# Substitutions in a minibinder against a Paenibacillus DUF2507 protein

The target is a DUF2507 domain-containing protein from Paenibacillus, and the sequence used may be a single domain of it. Its binding site combines helices and loops and presents aromatic, aliphatic, polar and acidic side chains. The binder has 68 residues and four helices.

Target sequence: MGNEARLSQNTAILLERARRKGFTDEQLLGIIRSGDVSPLTKVNEEWYTYDDFLTYAAEHGELLEQAVAEGYRITFNTMNGLKIWLETRFGIEEGIDFTRGEGKYTGLTLSEADLEALRSGLAANWVILEEGEASGPKRTVTLSVRALSGLQ

Starting binder sequence: MDEIDEKLREAFMEFFEEIKEQNPEIAEEFLFKFEILEKKTRKDKKLKKKLIQALELGDFDYFEYLAR

Computed backbone of the complex, before any changes:
């Protein structure tokens, strides 16, 4: 239906980064419900911080509890933000698991479960182009900026 | 030029070039806002790191939120 949580790509990346750092969904829900961001600021990095994670979401109507419990869709992806999200969410690396092109990422090879997560989370300004038959446990796709893809 | 200032401008230019390809008019609006907001944050090094994060992630709404 149309009630999925919508997150900026910054919020989505920070959420997935927290999961990579070992925060469980229960811990994340507890932090969100308490309004106390301090457990997350302990995993701040020089270029990535959680200081505004809760306040930004509140001000912009981002439904963090629903995003954690039920999933989310990113509102808009840039090339770099999408790269970081892919790497963080799926544990993959550009240059090894996928290749950057002009307005696209190619050779992205994911399990069916990860592909479903990609379909659910990827912003609408991008499209997923399947490159061939499913063979074995993984499928290879191309992600392309919709405006540059020739599809509409 | 300070290393962090160079990183901030570099992050913005990469973002700007990407948006310019998709919508030149919105990209010019972002450039104008960036020039104003960069001056407002000139002496706040901690804030500049957050601004670089926002631009590295391509989130100009978050950039504006931080720089308000």
């Amino acid at each position: 239906m149309g009630n999925e949580a919508r997150l900026s790509q910054n919020t989505a990346i920070l959420l997935e980064r927290a999961r990579r750092k070992g925060f469980t969904d229960e811990q994340l829900l507890g932090i969100i419900r308490s309004g106390d961001v301090s457990p997350l600021t302990k995993v701040n990095e020089e270029w990535y911080t959680y200081d505004d994670f809760l306040t930004y979401a509140a001000e912009h109507g981002e439904l963090l509890e629903q995003a954690v419990a039920e999933g989310y869709r990113i509102t808009f992806n840039t090339m770099n933000g999408l790269k970081i999200w892919l790497e963080t969410r799926f544990g993959i690396e550009e240059g090894i698991d996928f290749t950057r092109g002009e307005g696209k990422y190619t050779g992205l090879t994911l399990s069916e479960a990860d592909l479903e997560a990609l379909r659910s989370g990827l912003a609408a300004n991008w499209v997923i182009l399947e490159e061939g038959e499913a063979s074995g446990p993984k499928r290879t796709v191309t992600l392309s900026v919709r405006a540059l893809s020739g599809l509409q | 030029m300070d290393e962090i200032d160079e990183k901030l401008r570099e992050a913005f230019m990469e973002f700007f070039e990407e948006i310019k390809e998709q919508n030149p008019e919105i990209a010019e609006e972002f450039l104008f806002k960036f020039e104003i907001l960069e001056k407002k944050t000139r002496k706040d090094k901690k804030l500049k790191k957050k601004l670089i994060q926002a631009l590295e992630l391509g989130d100009f709404d978050y950039f504006e939120y931080l720089a308000r």

Every effect reported here rests on a computed assessment of a predicted structure, and neither structures nor outcomes are measured. All substitutions are in the binder, and each mutant is made from, and compared with, the best design so far.

## Helix 3 and its surroundings

E56→D + Y62→D, when compared with the starting design, produces looser predicted binding. Originally, binder E56 on helix 3 hydrogen-bonds to target N80, while Y62 on helix 4 lies against target N10, D52 and Y56 and hydrogen-bonds to D52. The mutant cannot be placed reliably on the target. Replacing an aromatic ring with a carboxylate beside target D52 is plausibly unfavorable, but the two substitutions cannot be judged separately.

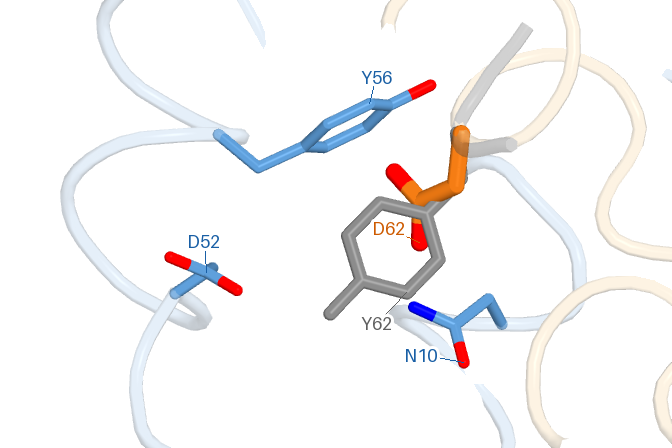
Y62→D, laid onto the earlier design's pose, with the old side chain in gray, the new one in orange and target N10, D52 and Y56 in blue. In every panel, a dashed line is a polar contact in that particular model; some don't hold up in repeat predictions, and the text doesn't count them.

The sequence containing L57→I is predicted to bind far more tightly. The leucine, at the end of helix 3, rests against target N10, I13 and I84, with a backbone hydrogen bond to Q9. Isoleucine rests against target Q9, N10 and I13, and its backbone bonds to target T78 and the backbone of G81. Binder G58 and D59 gain hydrogen bonds to target Q9, and binder K46 gains a salt bridge with target D51, although binder I19 leaves target F76. Branching closer to the main chain may let this helix end seat more closely. The mutant becomes the best design so far.

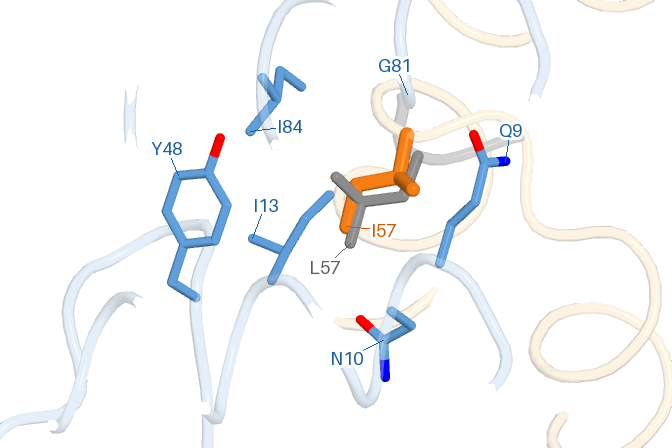
L57→I with target Q9, N10, I13, Y48, G81 and I84.

With E38→K in place, the target is predicted to be engaged about as well as by the best design so far. Neither side chain at this helix 2 position makes a lasting target contact, which probably explains why even a charge reversal is tolerated. E38 is retained.

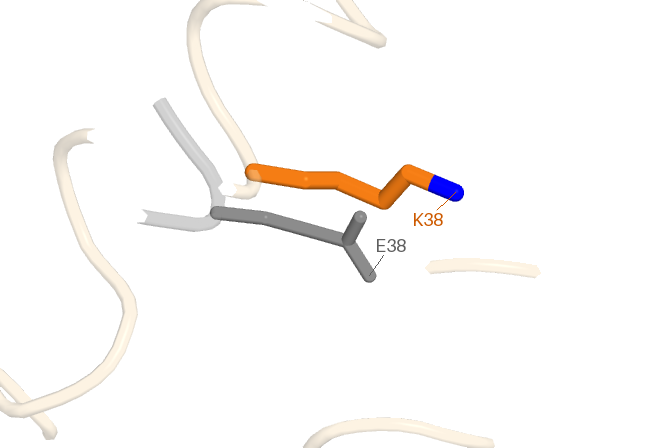
E38→K, with no target residue close enough to be drawn.

With E56→L installed, the design is expected to be a roughly equivalent binder. The backbone hydrogen bond from binder E56 to target N80 gives way to leucine packing against target W47, and binder Q53 gains a hydrogen bond to the backbone of target Y48. The gains may simply offset the loss, and E56 stays.

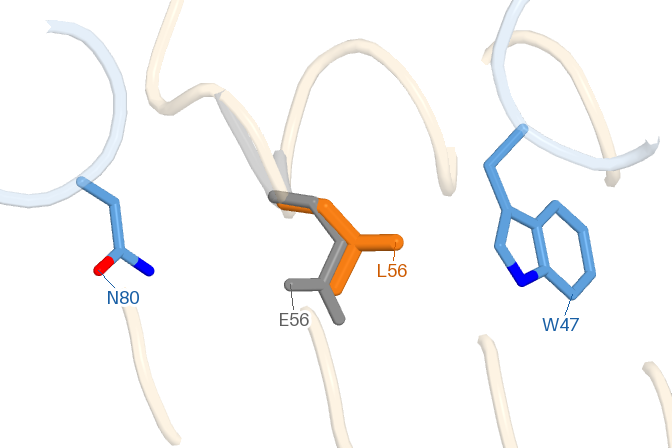
E56→L with target W47 and N80.

## Helices 1 and 4

For E18→D + Y62→T, the computed verdict is a severely impaired binder, and the mutant is discarded. Binder E18 on helix 1 had hydrogen-bonded to the backbone of target M79, and Y62 had covered target N10, D52 and Y56. No dependable pose emerges for the mutant. Aspartate may be too short to reach M79, and threonine cannot supply the surface of a ring. Both mutants lacking Y62 lose their pose, but each also shortens a glutamate, so the tyrosine's role is not isolated.

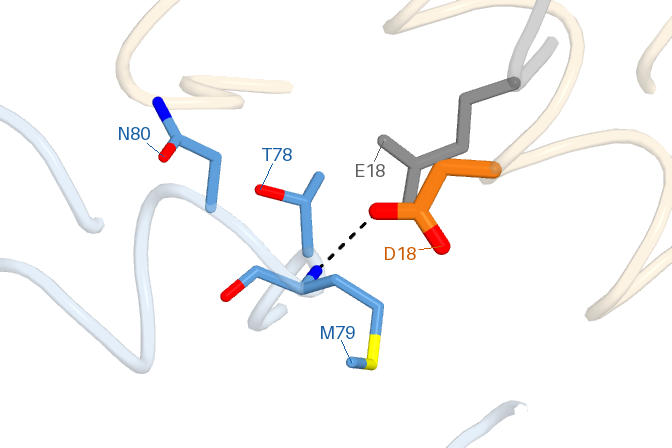
E18→D with target T78, M79 and N80.

According to the model, I19→M likely has little effect on binding. Binder I19 no longer holds a steady contact with the target, and the longer, more flexible methionine finds none either. The isoleucine is kept.

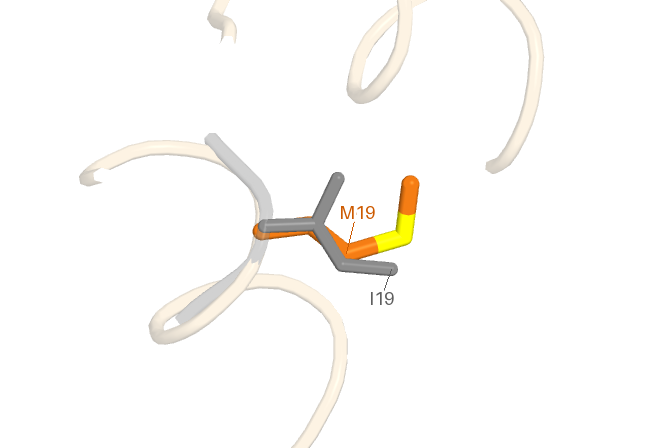
I19→M, with no target residue near enough to be shown.

D61→E + L66→H, when compared with the best design so far, produces much looser predicted binding. On helix 4, either acid at binder position 61 only grazes target Y56 and H60. L66 scarcely reaches target D52, whereas histidine packs against it and forms a hydrogen bond. Binder I19 also regains target F76, and binder Q53 bonds to the backbone of target W47. However, binder K7 and K49 both lose their packing on target W47, and binder K46 loses its salt bridge with target D51. These distant changes suggest a shift of the whole binder that costs more than the new bonds return. Neither substitution is carried forward.

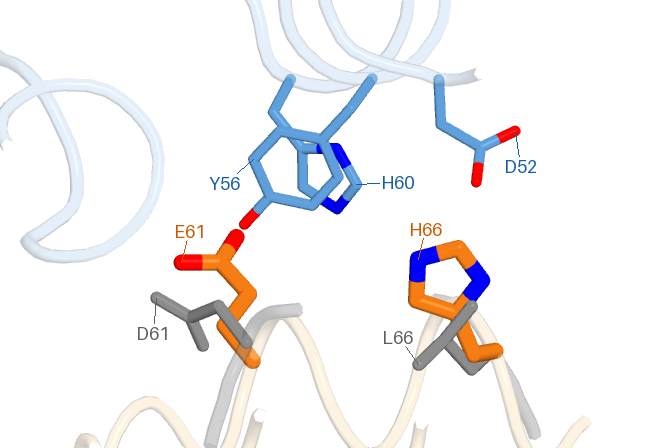
D61→E + L66→H with target D52, Y56 and H60.

## Helix 3 and the following loop

The sequence containing I57→W is predicted to bind far more loosely. Tryptophan keeps the isoleucine's contacts with target N10, I13 and G81 and extends to L14, R17, Y48 and I84, but it gives up the packing on Q9 and the backbone bond to T78. Binder Q53 also leaves target W47, and binder D59 loses its hydrogen bond to target S8. The large ring seems to be accommodated at its neighbors' expense, so touching more of the target need not mean fitting it better. I57 remains.

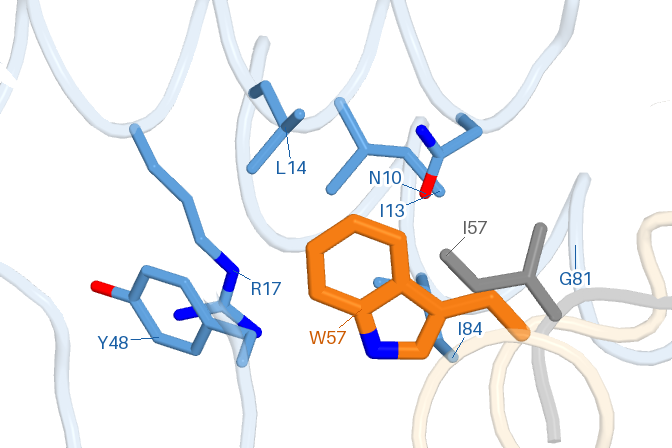
I57→W with target N10, I13, L14, R17, Y48, G81 and I84.

With K46→R in place, the target is engaged about as well as before in the prediction. Lysine and arginine at this helix 3 position each form a salt bridge with target D51. The guanidinium group appears to add nothing to the charge already there, and K46 is kept.

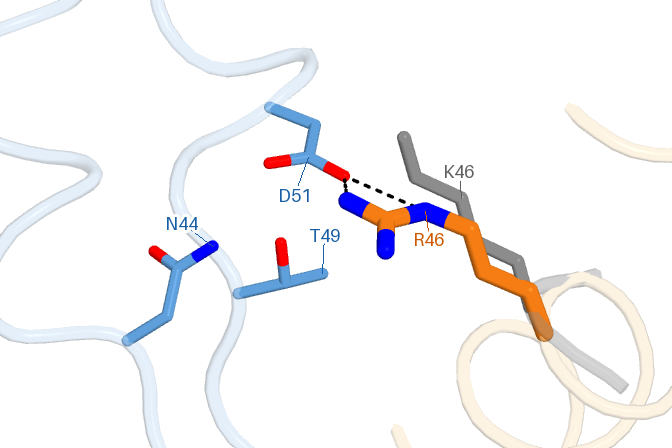
K46→R with target N44, T49 and D51.

With D59→E installed, the design is expected to be an equivalent binder. In the loop after helix 3, binder D59 hydrogen-bonds to target S8 and to the backbone of Q9 and N10. Glutamate keeps the Q9 bond but merely packs against S8 and N10. The lost bonds carry no evident cost in this background, and the substitution is not adopted.

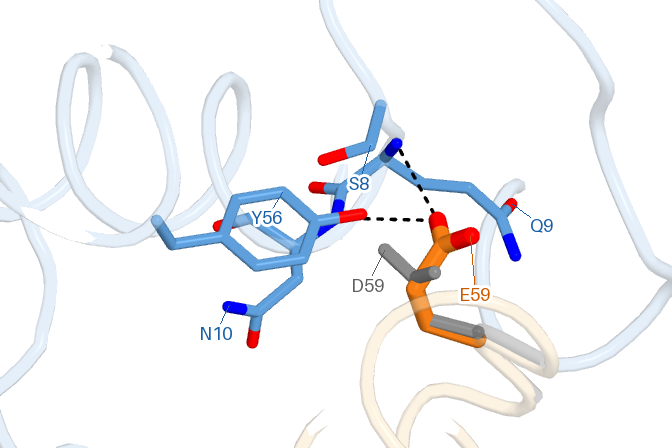
D59→E with target S8, Q9, N10 and Y56.

For K49→R, the computed verdict is an essentially unchanged binder. Both side chains at this helix 3 position lie against target E46 and W47 and form a salt bridge with E46. A long aliphatic stem with a positive tip suits an aromatic ring beside an acid, and either residue provides one. K49 stays.

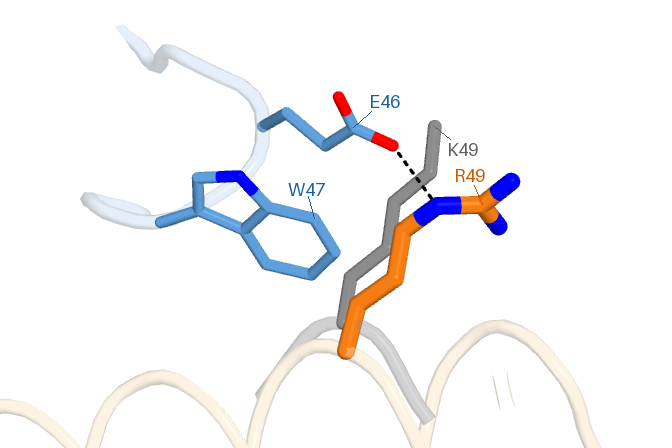
K49→R with target E46 and W47.

## The ends of helix 1, and helix 2

According to the model, E3→R + Q22→I likely enhances binding. Neither original residue has a steady target contact in the best design so far. At the start of helix 1, binder R3 now forms a salt bridge with target E46, while I22 at the other end just brushes target F76. Exchanging a negative charge for a positive one near a target acid is the more obvious explanation, but neither substitution is tested alone. Both are carried forward.

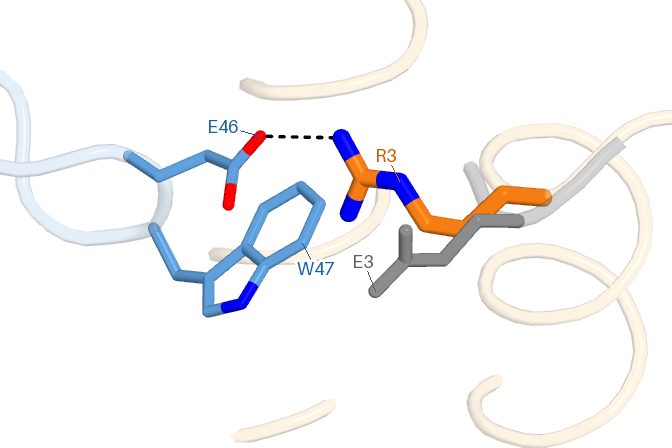
E3→R with target E46 and W47.

T41→S, when compared with the best design so far, produces tighter predicted binding. Neither threonine nor serine at this helix 2 position makes sustained contact with the target, so the contacts do not explain the gain. S41 joins I57, R3 and I22 in the best design so far.

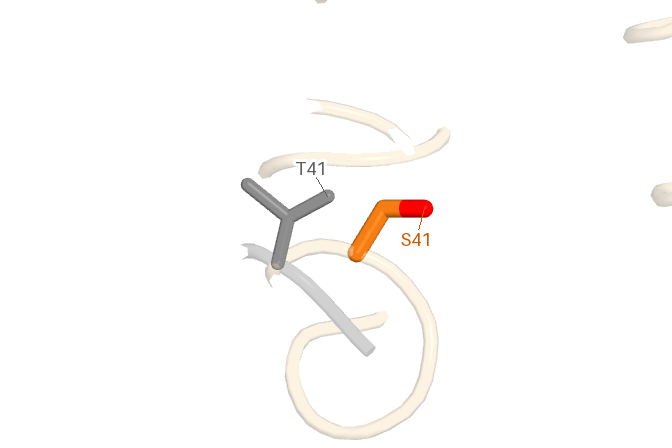
T41→S, with no target residue within drawing range.

## Around target W47, N10 and Y56

The sequence containing E56→L + D61→G is predicted to bind with about the same tightness. Binder L56 loses the glutamate's side-chain hydrogen bond to target N80, keeps the backbone one and packs against target W47. Binder Q53 again bonds to the backbone of target Y48. G61, like the aspartate, is only marginally in contact with target Y56 and H60, suggesting that this side chain contributes little. Neither substitution is kept.

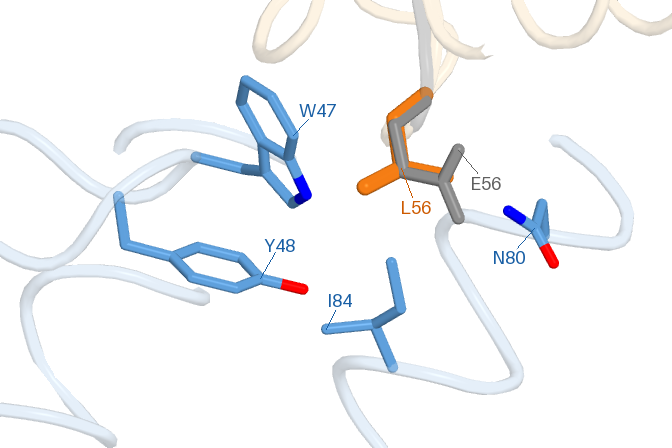
E56→L with target W47, Y48, N80 and I84.

With A11→S in place, the target is predicted to be engaged as well as by the best design so far. Neither small residue at this helix 1 position has a stable target contact. The hydrogen bond from binder Q53 to the backbone of target Y48 appears here too, again without a net benefit. A11 is retained.

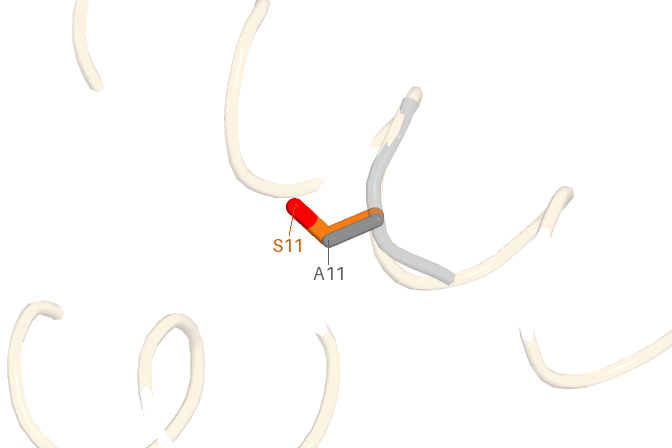
A11→S, with no target residue close enough to appear.

With Q53→E installed, the design is expected to be an inferior binder. Binder Q53, in the middle of helix 3, packs against target W47 and Y48 and hydrogen-bonds to N10 and the backbone of T49. Glutamate preserves all of this except the N10 bond, and binder K50 loses its packing on target T49. The substitution removes the amide's hydrogen-bond donor and brings a negative charge to an already acidic region, and either could account for the decline. Q53 stays.

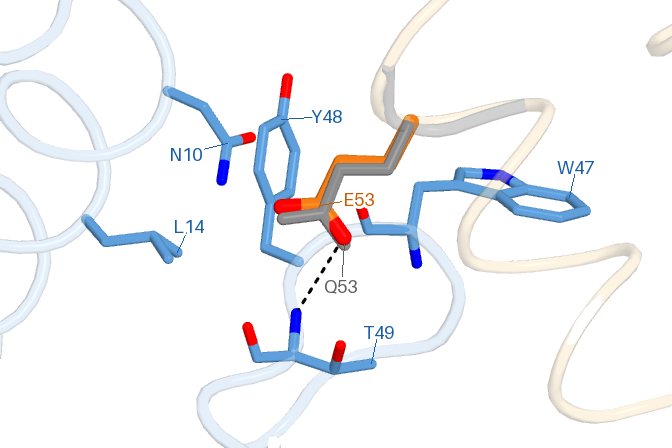
Q53→E with target N10, L14, W47, Y48 and T49.

For K7→H + Y65→L, the computed verdict is a greatly impaired binder. Histidine at binder position 7 packs against target W47, as the lysine does. On helix 4, binder Y65 spans target D52, Y56, E59 and H60 and hydrogen-bonds to T55, whereas leucine reaches only Y56. The salt bridge between binder R3 and target E46 also disappears. Losing the tyrosine's ring and hydroxyl is a plausible cause, although the histidine may contribute by disturbing nearby R3. Both original residues are kept.

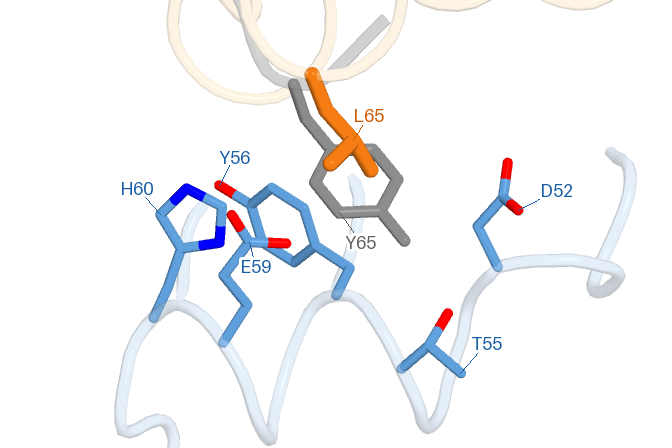
Y65→L with target D52, T55, Y56, E59 and H60.

According to the model, D59→E likely diminishes binding in the background that now includes R3, I22 and S41. Glutamate keeps the hydrogen bonds to the backbone of target Q9 and N10 but exchanges the bond to S8 for packing. Binder I57 gains a backbone bond to target Q9, while binder K50 leaves target T49. The S8 bond was also lost when this substitution was neutral, so that loss alone does not explain the result. The longer acid is at best tolerated, and D59 remains.

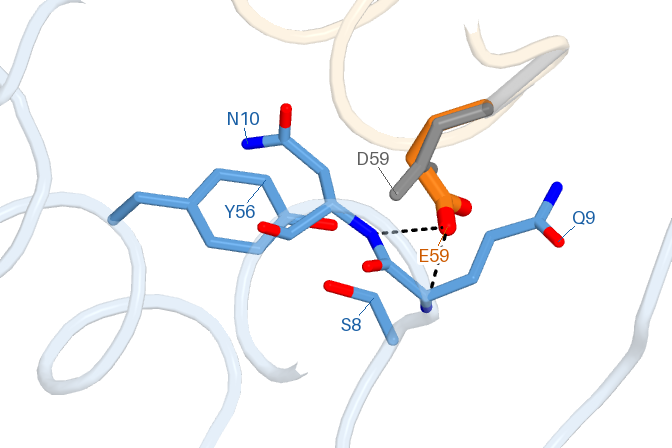
D59→E with target S8, Q9, N10 and Y56.

E56→L alone, when compared with the best design so far, produces equivalent predicted binding. Leucine again trades the side-chain hydrogen bond to target N80 for packing on W47, while the backbone bond to N80 persists. Binder Q53 gains its bond to the backbone of target Y48, and binder I57 gains a backbone bond to target Q9. Polar and hydrophobic contacts appear interchangeable here, and E56 is retained.

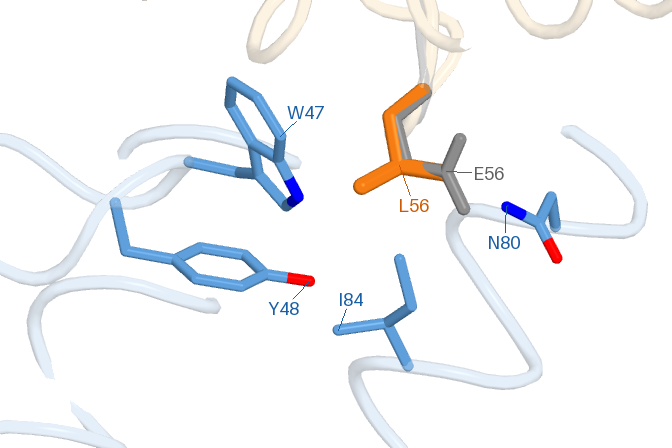
E56→L with target W47, Y48, N80 and I84.

## The complex as a whole

The best design overall carries E3→R + Q22→I + T41→S + L57→I. It is predicted to bind far better than the starting design, and its modelled interface is confident.

Final binder sequence: MDRIDEKLREAFMEFFEEIKEINPEIAEEFLFKFEILEKKSRKDKKLKKKLIQALEIGDFDYFEYLAR

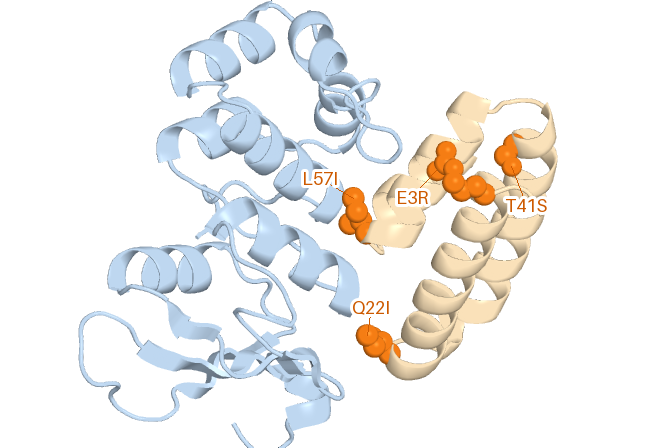
The whole final complex, with the target in pale blue, the binder in pale orange and the side chains that differ from the start as orange spheres.

## What the target wants from a binder

The predictions favor a compact, branched hydrophobic residue at binder position 57, against target Q9, N10 and I13, with its backbone bonded to target T78 and G81. Isoleucine does far better there than leucine or tryptophan. Nearby, they favor a neutral amide at binder position 53, bonding to target N10 and T49, and a short acid at 59, bonding to target S8 and the backbone of Q9 and N10.

Target W47 is covered by binder I4, K7, K49, I52 and Q53. The surrounding target acids suit positive side chains, with binder R3 pairing with E46 and binder K50 with D52. Lysine and arginine serve equally at binder positions 46 and 49. At the margins, binder E14 pairs with target R100, and binder R68 with target E59.

The predictions also favor keeping tyrosines at binder positions 62 and 65, against target D52 and Y56, and glutamate at 18, reaching the backbone of target M79, although this evidence comes only from double mutants. Position 56 accepts glutamate or leucine, and the substitutions at 11, 19 and 38 make little difference. Serine at 41 is preferred for reasons the contacts do not reveal.

The changes to avoid, on these predictions, are a bulky ring at binder position 57, an acid at 53, a longer acid at 59, smaller residues in place of the helix 4 tyrosines, and new local contacts that come at the cost of packing on target W47.